Scientist: How does a small helical binder grip a surface where greasy side chains lie among charged ones? The target is a bacterial nuclear transport factor 2 family protein.

Target sequence: MPKSIEQTITELADREAIRELPQRYCDCVWQGDVEGIVKLFADDGEFTVVGNKREVTNKGHAELLKTYKAGLANLTPRPYIHNHVIELKGDGRATGRCYVELRDASDNLKWLGTGYYNDEYVKVGDAWKFKSRRAQMAHMEPKLATGTTDLQERK

Starting binder: GYTKEELAERIKNADDDEEAKRAAREFIRADADDGGDSSSTTRLFPFFMHFLFTADELEELLASQ

Co-folded model of the target and the binder:
């Protein structure tokens, strides 16, 4: 069945709104805007850091606010995002994968690592939000430990 | 004992929460003992610990030391 013009416009608008979510997340990190990060998540949204054998999840705005305040309190991380792949699922749901480089502004933009997010998005009213954001650091500065799978890549 | 670098690797590779917390307590103690020496190997690890534990777990770890 061919898509209607209305369906096509809706899908383009949804893709653009979803594409902007990781961009706004990164901008909030650059600006130190912790409350802005949290507002990008649904009320029951989750942020998970995926390690080699453990995952650490914070769920809901109260837990998210605590973890982002703590993580950004004394450092100026500078994420750069790339290669955002988006798949619309219907019924106000979507998934995505977004790749990130992380640098440290407090140390001449020294490279800290690279990784990716596996995201689930949900449309709440007229806005798209992170339902779940799963972060995995693929490569870190060789002597830093973050719970990533970097040992697989040292072969 | 373990160096801070070795403790960081143990925290990263721990497969249960109590092992991860035990290694984290050792790291915090070792870091305090050397005055927070900022060797390039472990100077950013305190930052990354905020993402290796929940906020509540981190409060518990710091309170228990």
């Amino acid at each position: 069945m061919p898509k209607s013009i209305e369906q096509t416009i809706t899908e383009l608008a949804d893709r653009e709104a979803i594409r902007e979510l990781p961009q706004r997340y990164c901008d909030c990190v650059w600006q130190g805007d912790v409350e802005g990060i949290v507002k990008l998540f649904a009320d029951d949204g989750e942020f998970t850091v995926v390690g080699n054998k453990r995952e650490v999840t914070n769920k809901g705005h109260a837990e998210l606010l605590k973890t982002y305040k703590a993580g950004l309190a004394n450092l100026t991380p500078r994420p750069y995002i790339h290669n955002h792949v988006i798949e619309l699922k219907g019924d106000g749901r979507a998934t995505g994968r977004c790749y990130v480089e992380l640098r440290d502004a407090s140390d001449n933009l020294k490279w800290l690592g690279t990784g990716y997010y596996n995201d689930e998005y949900v449309k709440v009213g007229d806005a798209w939000k992170f339902k779940s954001r799963r972060a995995q650091m693929a490569h870190m500065e060789p002597k830093l430990a973050t719970g990533t799978t970097d040992l697989q890549e040292r072969k | 004992g373990y160096t801070k670098e070795e403790l960081a690797e143990r925290i990263k590779n721990a497969d249960d929460d109590e092992e991860a917390k035990r290694a984290a307590r050792e790291f915090i103690r070792a870091d305090a003992d050397d005055g927070g020496d900022s060797s390039s190997t472990t100077r950013l690890f305190p930052f990354f610990m905020h993402f290796l534990f929940t906020a509540d777990e981190l409060e518990e770890l710091l309170a228990s030391q």

Colleague: It must cover the hydrophobic parts without stranding charges. Initially, the binder's third helix lays F47 against target L75 and P77, and F48 against target M140 and L144, while binder D17 pairs with target R54. All structures and binding effects here are computed, not measured.

Scientist: The first trial makes D15E and D31N in the binder. Loop residue D15 grazes target K53 and R54, while D31 in helix 2 has no stable partner.

Colleague: The pair is predicted to impair binding. No reliable pose emerges, so the cause is unclear, and the starting design remains the parent, the best so far.

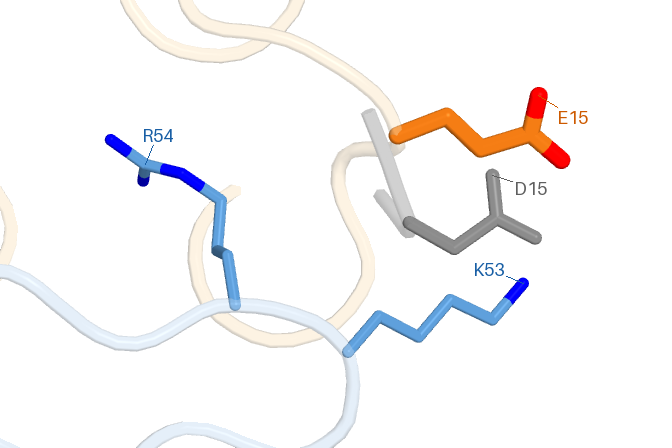
D15E near target K53 and R54, with the old side chain gray, the new one orange and target residues blue. The close-ups each come from a single predicted structure, whose polar contacts are dashed; the text follows the consensus of the predictions, so the two can differ.

Scientist: What about K12Y in helix 1? The lysine only brushes target N52, A145, T146 and T148.

Colleague: It is predicted to stabilize the complex and becomes the parent. The binder repositions, with Y12 against target G51, N52, M140 and T146. A broad ring probably covers this partly polar patch better than a flexible lysine.

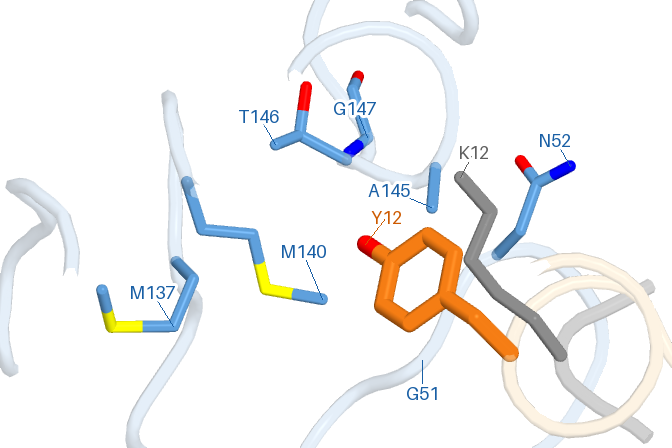
K12Y among target G51, N52, M140 and T146.

Scientist: Next come A20S and L52F. A20 in helix 2 skims target R54; L52 in helix 3 rests on target V49 and hydrogen-bonds through backbone to R54.

Colleague: The predicted effect is negative, so both are dropped. Without a trustworthy pose, neither can be singled out.

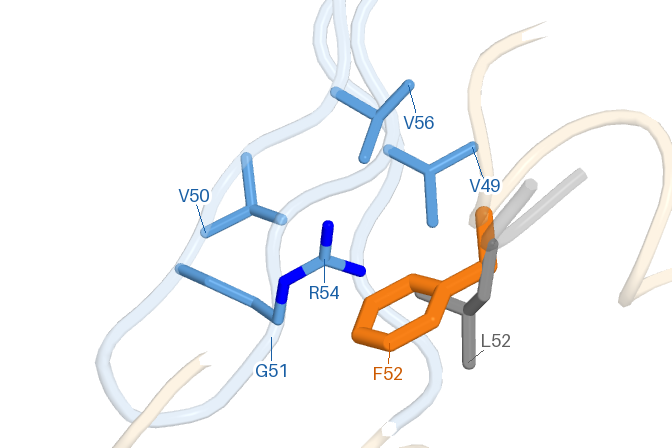
L52F beside target V49, G51 and R54.

Scientist: And P46L in helix 3, where proline just reaches target E141?

Colleague: Predicted binding is essentially unchanged, and the parent stays. The pose moves, but leucine finds no lasting partner; gains and losses elsewhere may cancel.

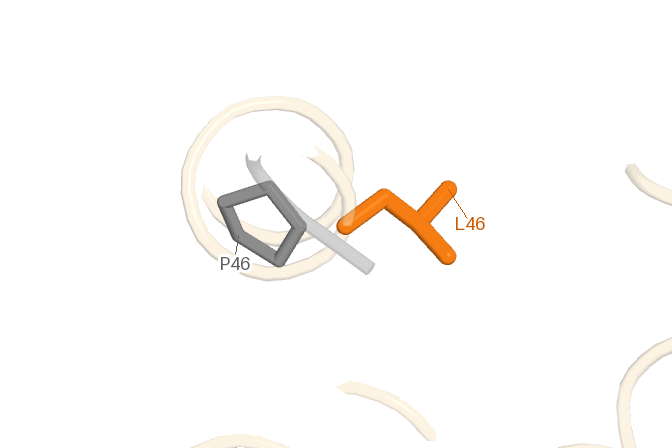
P46L, with the old binder overlaid on the new pose and no target residue close enough to draw.

Scientist: Now I11A and H50M. I11 in helix 1 makes no consistent contact, and H50 in helix 3 lies against target G71.

Colleague: Together they are predicted to improve binding, and both carry forward. In a shifted pose, M50 reaches target F47 and V49 as well as G71, while A11 grazes target R54. Methionine plausibly suits that nonpolar patch, though neither substitution is isolated.

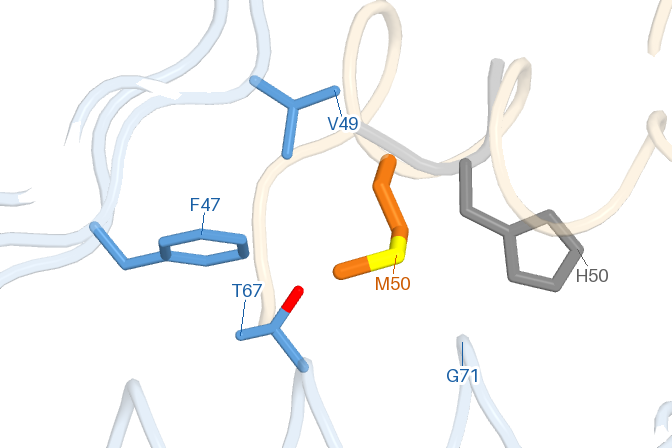
H50M near target F47, V49, T67 and G71, with the old binder overlaid on the new pose.

Scientist: What of A20Y with L52D? A20 lightly touches target R54, and L52 now leans on it.

Colleague: They are predicted to destabilize the complex and are discarded. Both new residues contact R54, but the binder shifts and its Y12 loses target M140 and a hydrogen bond to N52. Those losses may outweigh the gains.

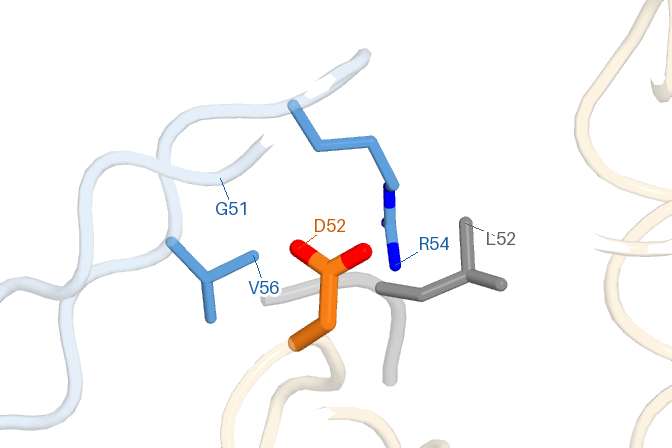
L52D beside target G51, R54 and V56.

Scientist: Then D16I and F51L? Loop residue D16 brushes target R54, and F51 in helix 3 covers target V49 and G51.

Colleague: The predicted effect is strongly negative, with no dependable pose. Losing either an aromatic ring or an acid near arginine could be responsible. The parent stands.

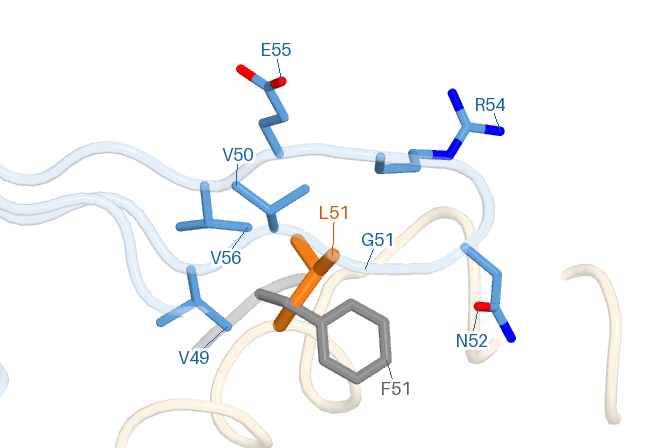
F51L near target V49, G51 and R54.

Scientist: And A20L alone, replacing that alanine at the edge of target R54?

Colleague: This is predicted to impair binding severely and is rejected. No credible pose remains to explain it. Serine and tyrosine also appeared in losing pairs, so alanine may best suit this position or its helix.

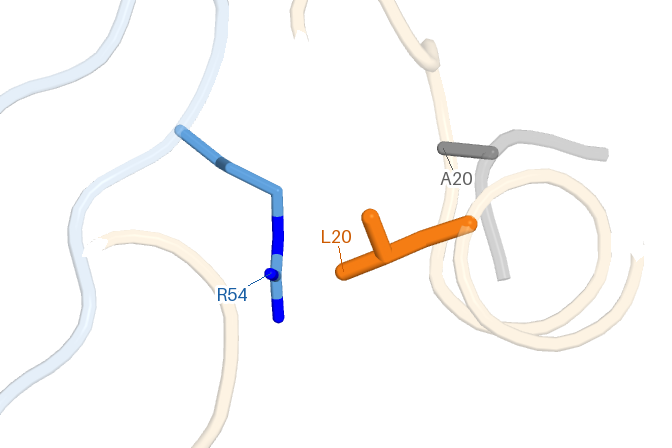
A20L beside target R54.

Scientist: How about A8F and T54S? A8 in helix 1 skims target L144, and loop residue T54 sits against target V56.

Colleague: The combination is predicted to destabilize the complex, so neither stays. F8 gains packing with L144, but binder E9 loses it, and S54 only grazes target V56 and N58. Threonine's methyl group may be missed.

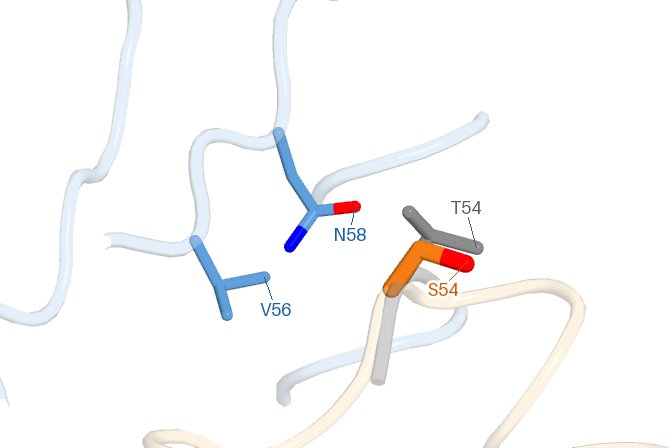
T54S near target V56 and N58.

Scientist: Next are L44R and P46L, both in helix 3. L44 contacts target L112 and M140, and P46 now meets target G71.

Colleague: These are predicted to improve binding greatly, giving a new parent. The pose shifts. R44 forms salt bridges with target D104 and D107, hydrogen-bonds to the W111 backbone, and lies along L75, L112 and P142. L46 meets target N74.

Arginine seems apt because its stem can cover nonpolar surface while its tip reaches the acids. P46L alone was neutral, but in an earlier parent, so it may still contribute here.

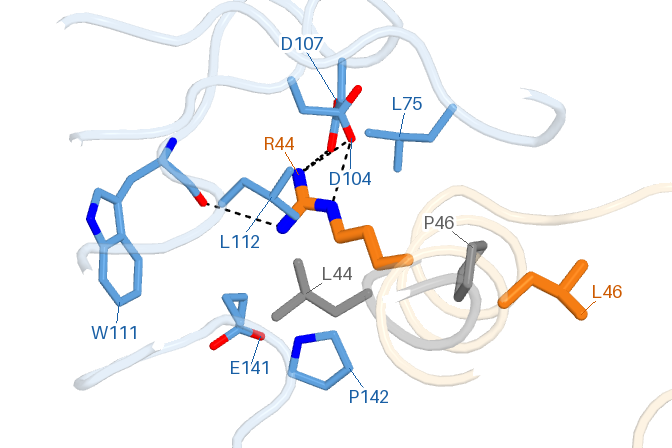
L44R and P46L, with target L75, D104, D107, W111, L112 and P142.

Scientist: What does S40L do? That helix 3 serine sits at the fringe of target D104 and D107.

Colleague: Its predicted effect is strongly negative, and it is dropped. Leucine presses against D107, while binder R44 loses packing with target D104 and P142. Added bulk probably disturbs the arginine's fit.

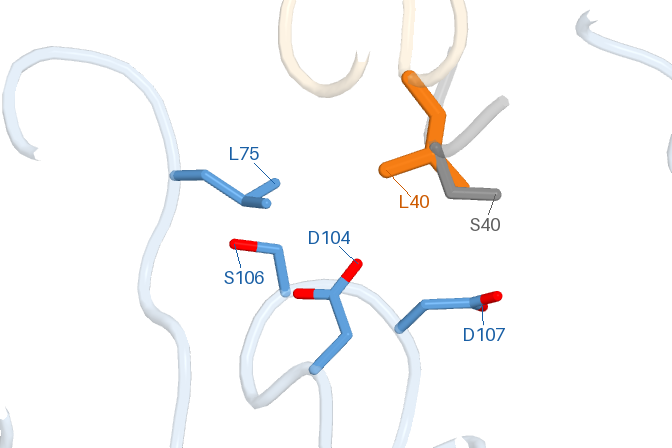
S40L near target D104, S106 and D107.

Scientist: Suppose S40L comes with L52V? S40 borders those acids, while L52 contacts target V49 and G51 and bonds through backbone to R54.

Colleague: The pair is predicted to destabilize the complex greatly, leaving the parent in place. V52 keeps the backbone bond but loses the packing, and L40 merely brushes target D104 and S106. Since S40L is damaging alone, valine's share is uncertain.

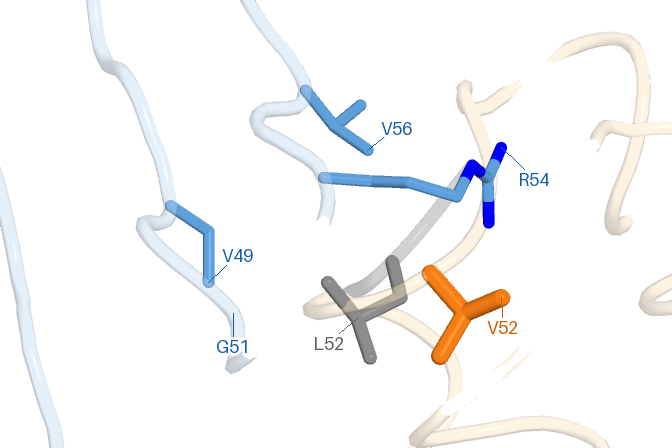
L52V beside target V49, G51 and R54.

Scientist: And N13Y with S40K? N13 in helix 1 hydrogen-bonds to target N52, and S40 again borders the acids.

Colleague: They are predicted to impair binding sharply, and neither is kept. The pose shifts, and Y13 trades the hydrogen bond for packing. K40 pairs with target D107 but approaches the like-charged target K110. Binder R44 again loses target P142, consistent with crowding from position 40.

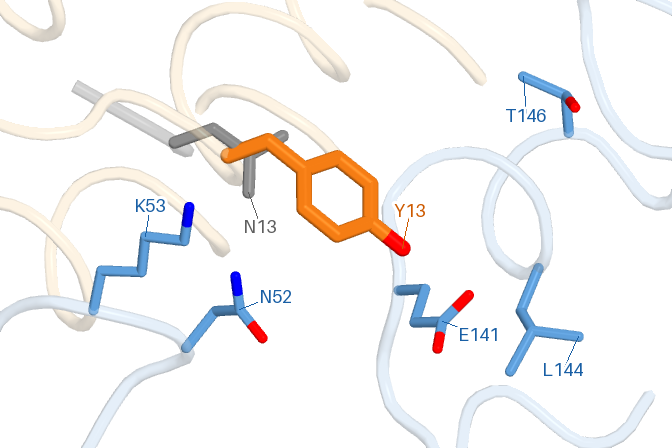
N13Y near target N52, K53 and L144.

Scientist: Now E5Q and T41E. E5 in helix 1 has no regular partner, and T41 in helix 3 grazes target P142.

Colleague: The predicted effect is large and negative, so the parent remains. Q5 hydrogen-bonds to the backbone of target K143, but E41 finds no steady contact, and binder R44 loses packing with target D104 and P142. The new acid might divert that arginine.

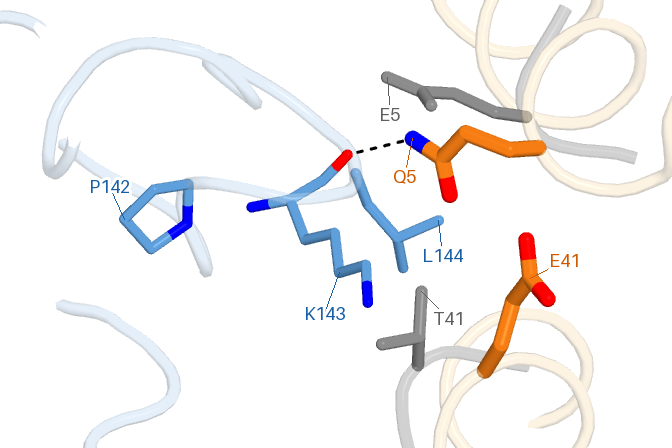
E5Q and T41E near target P142, K143 and L144.

Scientist: What about D37S, in a loop with no persistent target contact?

Colleague: Predicted binding hardly changes, and aspartate stays. Serine also finds no partner, which probably explains the indifference.

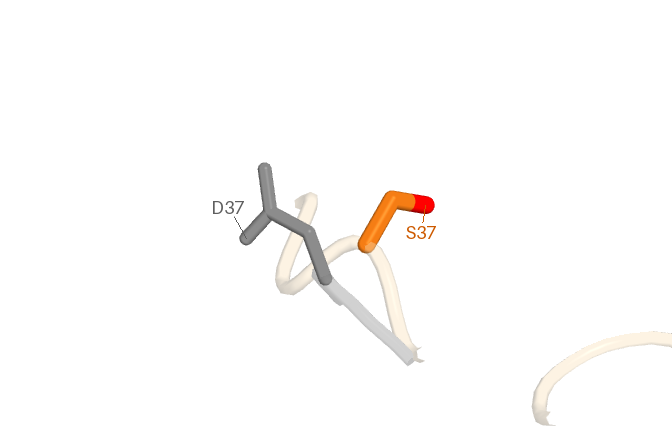
D37S, with no target residue close enough to draw.

Scientist: And R10M with F53L? R10 in helix 1 lacks a steady partner; loop residue F53 skims target R54, V56 and N58.

Colleague: Together they are predicted to destabilize the complex severely and are set aside. M10 reaches target L151 and L53 still brushes R54 and V56, while binder R44 loses packing with target L75 and D104. The local contacts don't explain that distant disturbance.

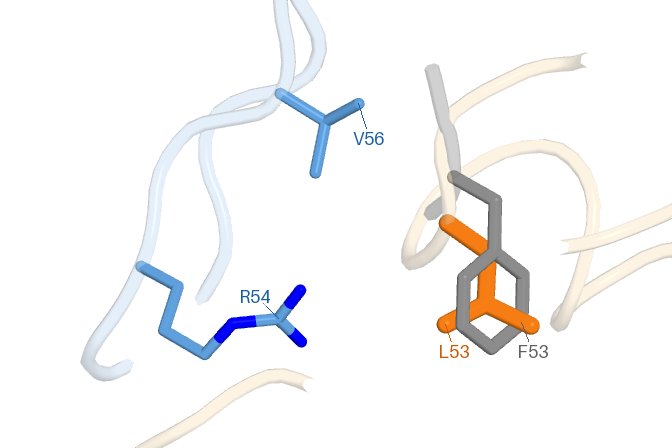
F53L beside target R54 and V56.

Scientist: Which design comes out best overall?

Colleague: The one carrying I11A, K12Y, L44R, P46L and H50M. It has a confidently modelled interface and is predicted to bind far better than the start.

Final binder: GYTKEELAERAYNADDDEEAKRAAREFIRADADDGGDSSSTTRRFLFFMMFLFTADELEELLASQ

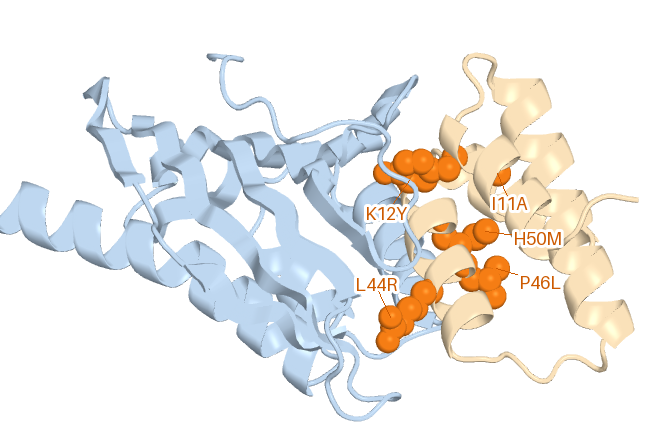
The final complex, with the target pale blue, the binder pale orange and the changed side chains as orange spheres.

Scientist: So what does this target want from a binder?

Colleague: The predictions favor a hydrophobic third helix with polar contacts around it. Binder F47 covers target L75, P77, L102 and L112; binder F48 meets target M137, M140 and L144; and binder F51 and L52 share target V49. Binder position 44 suits arginine, reaching target D104 and D107, and position 12 suits tyrosine, against target N52 and M140. At the rim, binder N13, D17 and E59 pair with target N52, R54 and K66, respectively.

The predictions argue against enlarging binder S40 or A20 and, less certainly because those substitutions came in pairs, against replacing F51 or L52. They disfavor new contacts gained at the expense of the packing around binder Y12 and R44.